# Side-chain chemistry of a minibinder against COG subunit 5

A helical surface that mixes hydrocarbon with charged and amide groups poses two problems at once: a binder must cover the nonpolar side chains closely, yet leave the polar ones with water or a partner. The site considered here was such a surface, on conserved oligomeric Golgi complex subunit 5 of Heligmosomoides polygyrus.

Target sequence: LADYIIQLFLLNATLLRPLTDAIRRQLRADFNSLLDAVDTKLSPSEKYQDRDKLLSVFSIGQEGSTDVHDAQLPAWVYVHILIADSPSSLVSPNASVEWTVEQYVKWCCEHSDLEIISFLSGLMTSYTTSVINRHETQYVPHYPTIMELVKKATAGSTT

Starting 63-residue minibinder: SKEEELKEYAKKQIKNYRELFKEELKKQEDLSEEEIENAIEVNEISEKILERLFEIKIEELKQ

Modelled complex:
Amino acid sequence: LADYIIQLFLLNATLLRPLTDAIRRQLRADFNSLLDAVDTKLSPSEKYQDRDKLLSVFSIGQEGSTDVHDAQLPAWVYVHILIADSPSSLVSPNASVEWTVEQYVKWCCEHSDLEIISFLSGLMTSYTTSVINRHETQYVPHYPTIMELVKKATAGSTT
Amino acid sequence: SKEEELKEYAKKQIKNYRELFKEELKKQEDLSEEEIENAIEVNEISEKILERLFEIKIEELKQ
Repeated sequence: LADYIIQLFLLNATLLRPLTDAIRRQLRADFNSLLDAVDTKLSPSEKYQDRDKLLSVFSIGQEGSTDVHDAQLPAWVYVHILIADSPSSLVSPNASVEWTVEQYVKWCCEHSDLEIISFLSGLMTSYTTSVINRHETQYVPHYPTIMELVKKATAGSTT
Repeated sequence: SKEEELKEYAKKQIKNYRELFKEELKKQEDLSEEEIENAIEVNEISEKILERLFEIKIEELKQ
């Protein structure tokens, strides 16, 4: 239940675009408060225990952040944030299938982390194809990072 | 207006957030009444946080 509350918050909060500095600061503070409430009133999450690494999620994509490789959260959380910080040429996940945000959120709640990141892999394939079909020479700035996250999450990380 | 559209969007998203939480709570079979009350309190915190995020977005729209 604690994991569900945390996941539901992150899912809804990371779909807000555009991702401004004010939103990032508020998300960091608010997520910290939510984690405190979970720890105090519920059983602490086994998945979400490293507070500093968890809070660093809202710094991803900013200069000086390199925590994508040592992420404590599911990869889809980071991908959602990177999309929210990208130009609108990379559409939001719900828009890619012509869903409302509510429909996308409900779908994510009914599926595993792997299924969500697999969906996002398909979104990135469609985006890649669109760029090629438009004869563009550049992807959004976060494209390499998003692709790395998707590859790691779908391939399983081994040495 | 875009402001009014965002406010209506925010209301729908918060309502959906609350409904999804209630659905998950019903699936939990072994919770005491205290555990249920605590989970509701924690979820209310998360709803208020999300409302605050929408308020920030609305203020950004005015600029």

Each step applied two swaps to the parent sequence, meaning the best binder so far. All structures and effects on binding came from computation rather than measurement.

## L20F/L25W

Modeling suggested that, upon L20F/L25W, the binder lost much of its affinity. Leu20, in its first helix, had packed against target Leu8 and Lys106 and made a backbone hydrogen bond to target Tyr4, while Leu25 only grazed target Leu1. The variant could not be placed reliably, so crowding by the aromatic rings remained a conjecture.

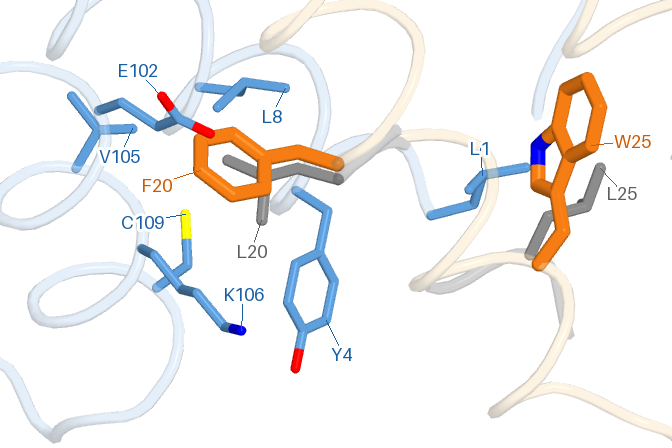
L20F/L25W near target Leu1, Tyr4, Leu8 and Lys106, with old side chains gray, new ones orange and target residues blue. Only one of the repeated predictions is pictured each time, with dashes for its possible hydrogen bonds; the description keeps to bonds found in a majority of the models.

## L20V/E24A

The predicted interaction with the L20V/E24A variant was essentially unaffected, and the parent sequence was retained. Val20 still met target Leu8 and Lys106 and added Cys109, while Ala24 still touched target Tyr4. The added packing may have offset the loss of the backbone hydrogen bond and of binder Glu23's salt bridge to target Lys106.

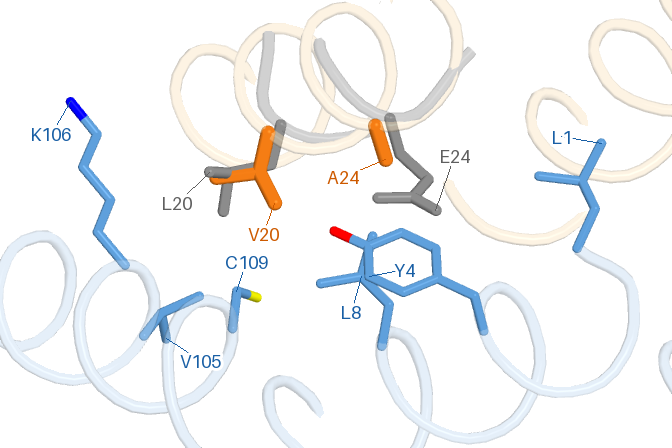
L20V/E24A near target Tyr4, Leu8, Lys106 and Cys109.

## L50F/L53K

Under L50F/L53K, computed affinity moved downward. In the binder's second helix, Phe50 added target Phe9 and Ala13 to the existing Asn12 contact. Lys53 bonded to the target Asn12 backbone but gave up leucine's contacts with Phe9 and Gln26. Placing a charge near target Leu16, Ile23 and Leu27 was plausibly costly.

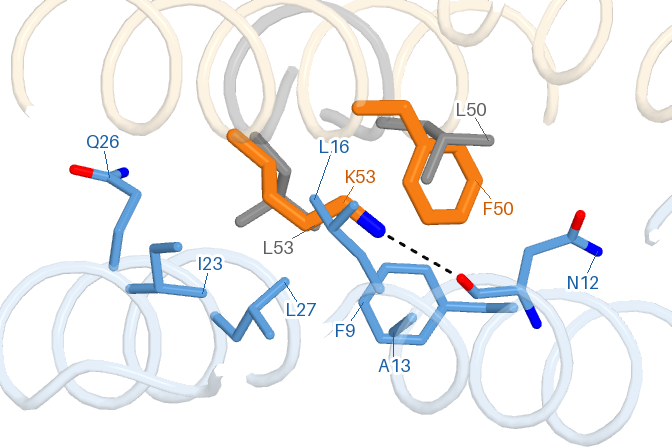
L50F/L53K near target Phe9, Asn12, Leu16 and Leu27.

## N43F/I49L

With N43F/I49L, the binder was predicted to gain affinity, and this variant became the parent sequence. Ile49 had touched target Phe9 and Asp30; Leu49 lay against target Asp30, Ser33 and Leu34. Phe43 brushed target Ile5 and Leu8, where asparagine had made no steady contact. Leucine's different branching or the added nonpolar cover could have been responsible.

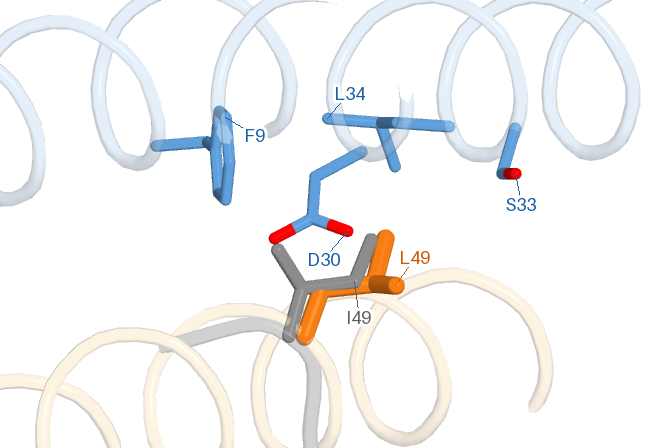
I49L near target Phe9, Asp30, Ser33 and Leu34.

## L25D/I45E

The modeled interaction with the L25D/I45E variant suffered. Asp25 remained marginal to the interface, whereas Glu45 abandoned the contact that isoleucine had made with target Ala37. A carboxylate was probably a poor partner for that methyl group.

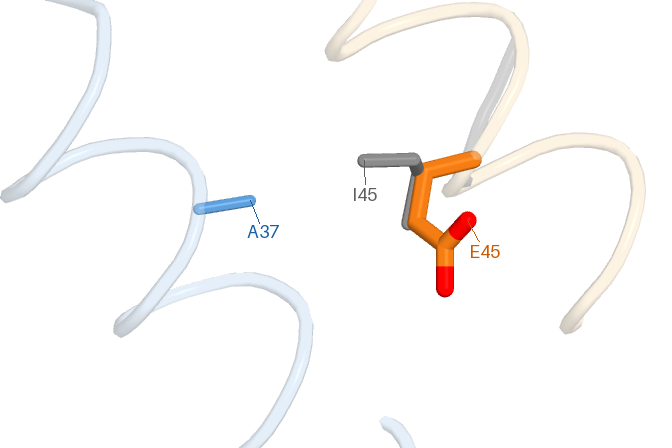
I45E near target Ala37.

## Y17R/E24D

Under Y17R/E24D, predicted affinity fell steeply. Tyr17 had covered target Leu8, Phe9 and Asn12, and Glu24 had rested on target Tyr4. No dependable bound structure emerged, although a flexible cation seemed ill suited to replace a ring on that largely nonpolar patch.

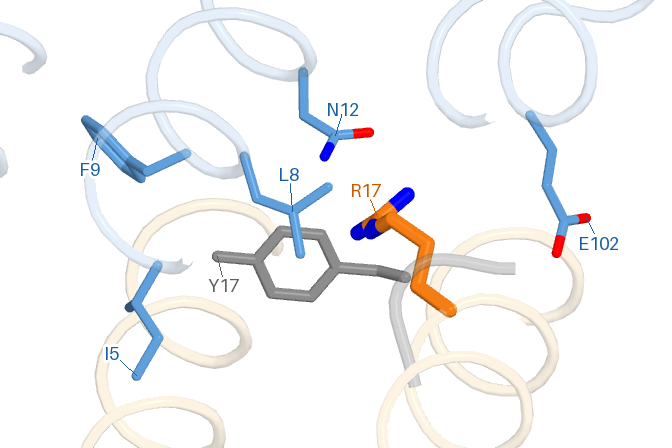
Y17R near target Leu8, Phe9 and Asn12.

## E24D/L53W

Modeling suggested that E24D/L53W cost the binder much of its affinity. Asp24 still touched target Tyr4, while Trp53 exchanged target Gln26 for Leu19. Binder Ile56 lost target Ile23, and binder Glu60 lost its hydrogen bond to target Thr20, as though the bulky indole had pushed the helix end away.

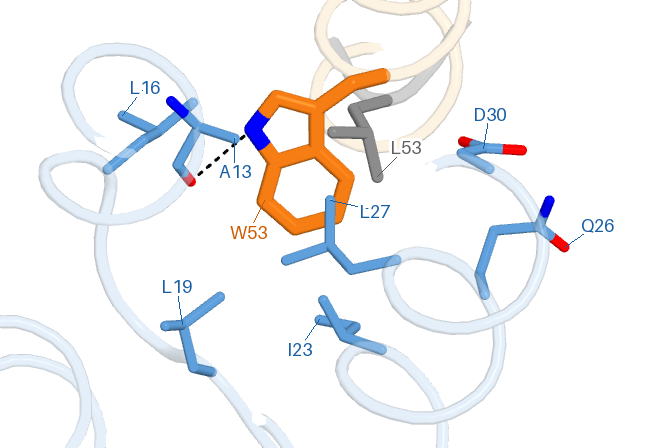
L53W near target Ala13, Leu19, Ile23 and Leu27.

## N38T/S46D

The computed interaction with the N38T/S46D variant suffered severely. Thr38 packed against target Lys41 and Leu42 but lacked asparagine's hydrogen bond to the Lys41 backbone. Asp46 set a charge against target Phe9 and Leu34, where the small serine had touched only Leu34. Either change could have explained the loss.

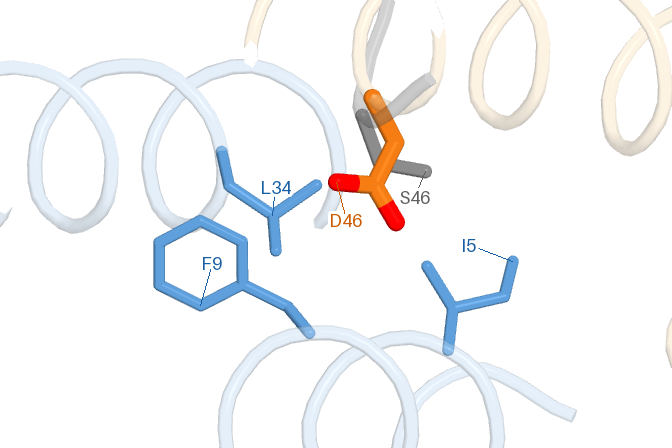
S46D near target Ile5, Phe9 and Leu34.

## F21Y/E60T

Under F21Y/E60T, expected affinity declined. Tyr21 lost phenylalanine's packing against target Ile5, and Thr60, presumably too short, lost the hydrogen bond to target Thr20. Binder Phe43 settled onto target Leu1, Tyr4 and Ile5, apparently without compensating.

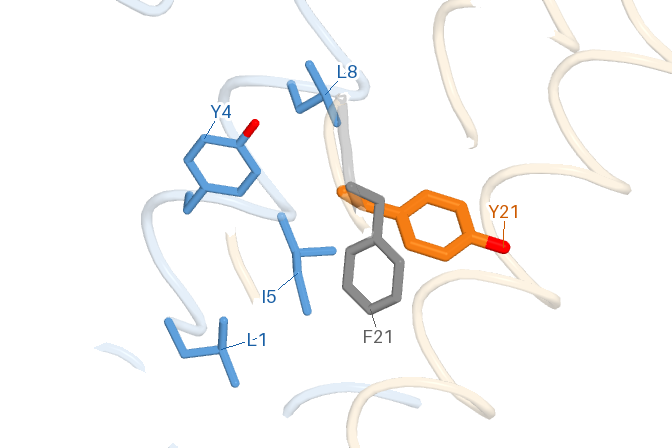
F21Y near target Tyr4, Ile5 and Leu8.

## Y17I/E60Y

Upon Y17I/E60Y, the binder lost affinity in the model. Ile17 retained target Leu8 and Asn12 but no longer reached Phe9. Tyr60 lay against target Pro18 and Thr20 without glutamate's hydrogen bond, so each swap removed a potentially useful interaction.

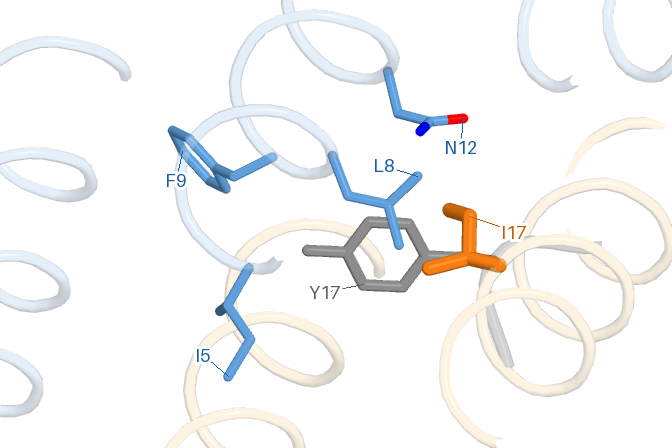
Y17I near target Leu8, Phe9 and Asn12.

## N16Q/I56V

The predicted interaction with the N16Q/I56V variant benefited, and both swaps entered the parent sequence. Asn16 had simply touched target Glu102. Gln16, one methylene longer, also hydrogen-bonded to that residue's backbone and reached target Val105. Val56 preserved contacts with target Ile23 and Gln26. Glutamine's reach offered an explanation, although neither swap was tested alone.

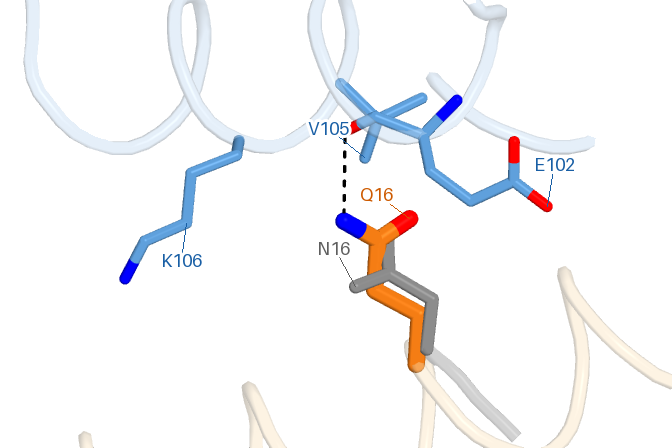
N16Q near target Glu102, Val105 and Lys106.

## Q13L/Q28Y

Under Q13L/Q28Y, computed affinity scarcely moved, and neither swap was kept. Leu13 surrendered a hydrogen bond to target Asn12 while keeping Val101 and adding Glu102. In the binder's loop, Tyr28 maintained packing against target Leu1 and gained a bond to its backbone, perhaps balancing the loss.

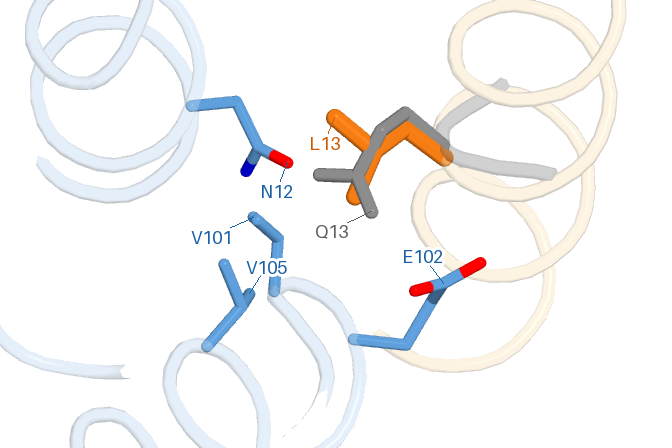
Q13L near target Asn12, Val101 and Glu102.

## F21W/E24L

Modeling indicated that the binder lost affinity upon F21W/E24L. Leu24 stayed against target Tyr4, but Trp21 lost target Ile5, and the backbone hydrogen bond from binder Leu20 disappeared. The larger ring may not have fitted the space that phenylalanine had occupied.

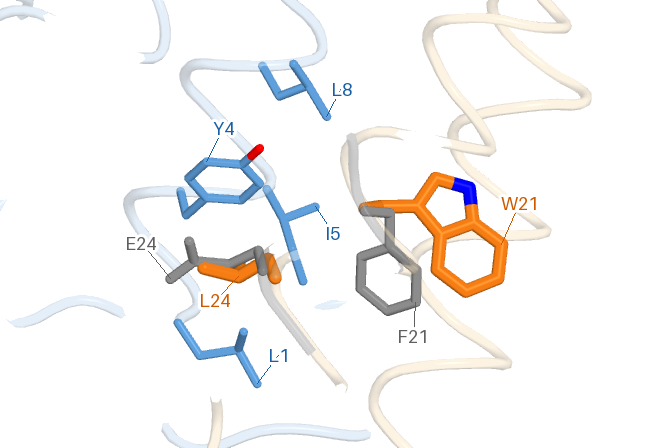
F21W/E24L near target Tyr4, Ile5 and Leu8.

## E24G/L50I

The modeled interaction with the E24G/L50I variant suffered greatly. Gly24 made only glancing contact with target Tyr4, while Ile50 kept leucine's partners, target Phe9, Asn12 and Ala13. Binder Gln13 lost its hydrogen bond to target Asn12. The contacts did not fully explain so large a decline; the lower helix propensity of both new residues may have contributed.

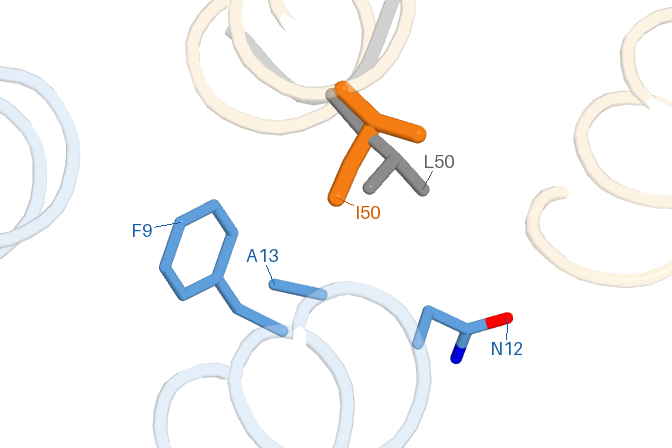
L50I near target Phe9, Asn12 and Ala13.

## K57M/E60K

Under K57M/E60K, predicted affinity dropped. Met57 preserved packing against target Leu16 and Ile23 but could not replace lysine's hydrogen bond to the Pro18 backbone. Lys60 lost target Thr20 and Ile23 and only skimmed Ala22. Removing two polar anchors probably loosened this end of the helix.

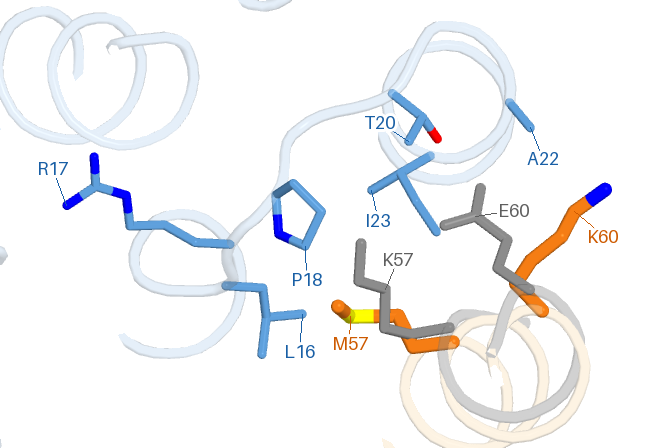
K57M/E60K near target Leu16, Pro18, Thr20 and Ile23.

## F21I/V56L

Modeling suggested that F21I/V56L weakened binding. Leu56 met target Ile23 and Gln26 just as valine had. Ile21 failed to hold target Ile5, as had tyrosine and tryptophan, which implied that this position depended on shape as well as hydrophobicity.

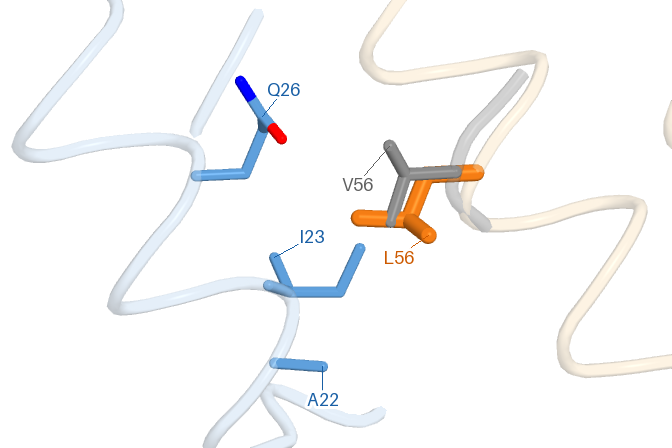
V56L near target Ala22, Ile23 and Gln26.

## Y17S/L49G

The computed interaction with the Y17S/L49G variant suffered. Ser17 lost target Phe9 and scarcely reached Leu8 and Asn12, while Gly49 relinquished leucine's packing along target Asp30, Ser33 and Leu34. Both truncations probably left target surface uncovered.

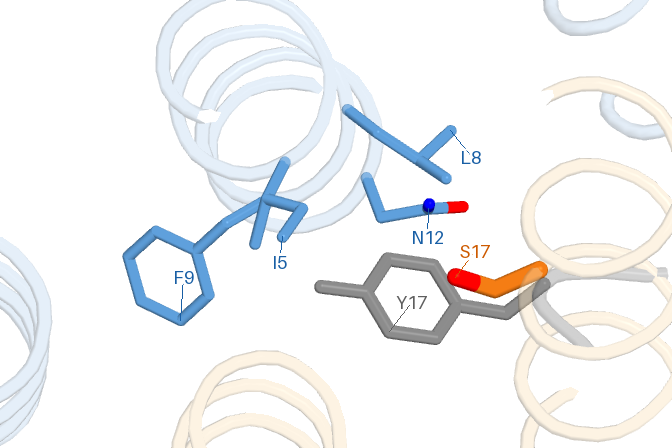
Y17S near target Leu8, Phe9 and Asn12.

## E24D/L53V

Under E24D/L53V, modeled affinity moved sharply downward. Leu53 had contacted target Ala13, Leu16, Ile23, Gln26 and Leu27, of which Val53 reached only Leu27, suggesting an underfilled pocket. Asp24 retained target Tyr4, but every variant containing it fared badly, so its contribution could not be excluded.

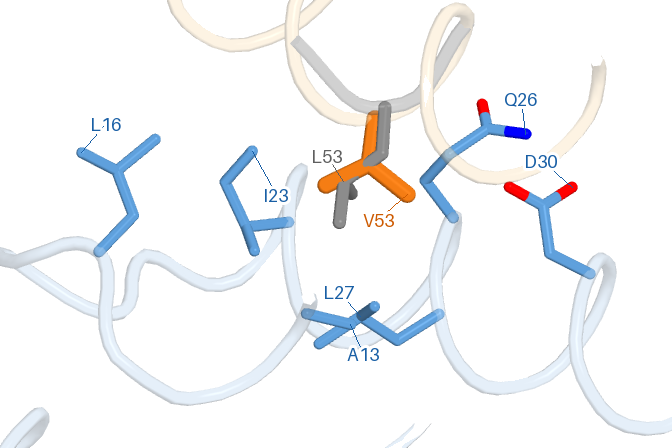
L53V near target Ala13, Leu16, Ile23, Gln26 and Leu27.

## The N16Q/N43F/I49L/I56V design

The best design overall carried N16Q/N43F/I49L/I56V. It was predicted to be far better than the starting binder, with a confidently modeled interface.

Final sequence: SKEEELKEYAKKQIKQYRELFKEELKKQEDLSEEEIENAIEVFEISEKLLERLFEVKIEELKQ

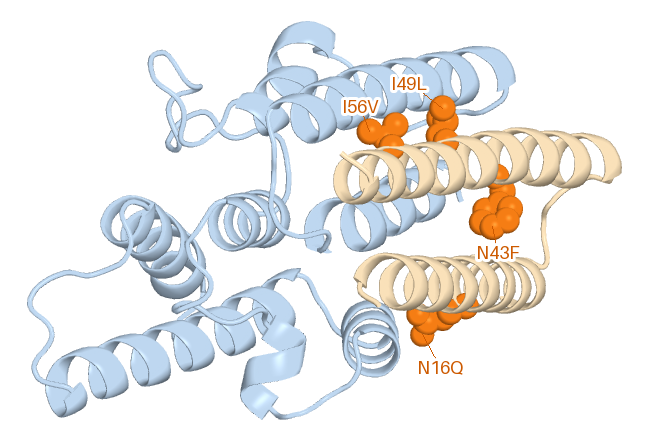
The final complex, with the target pale blue, the binder pale orange and side chains differing from the start as orange spheres.

On the binder's first helix, the predictions favored Tyr17 over target Leu8 and Phe9, Phe21 against target Ile5, and an amide at position 16 long enough to reach the target Glu102 backbone. On the second, they favored aliphatic side chains at positions 45, 49, 50 and 56, with leucine at 53 filling the pocket around target Ile23 and Leu27. Phe43 accompanied a gain despite little contact. Polar anchors flanked this packing: binder Asn38, Lys57 and Glu60 bonded to target Lys41, Pro18 and Thr20, respectively.

The predictions disfavored variants with charge at binder positions 17, 45, 46 or 53, altered shape at 21 or 53, aspartate or glycine at 24, or added aromatic bulk at 20 and 25. Because all swaps came in pairs, these assignments remained inferences, but together they pointed to closely fitted nonpolar side chains bordered by hydrogen bonds.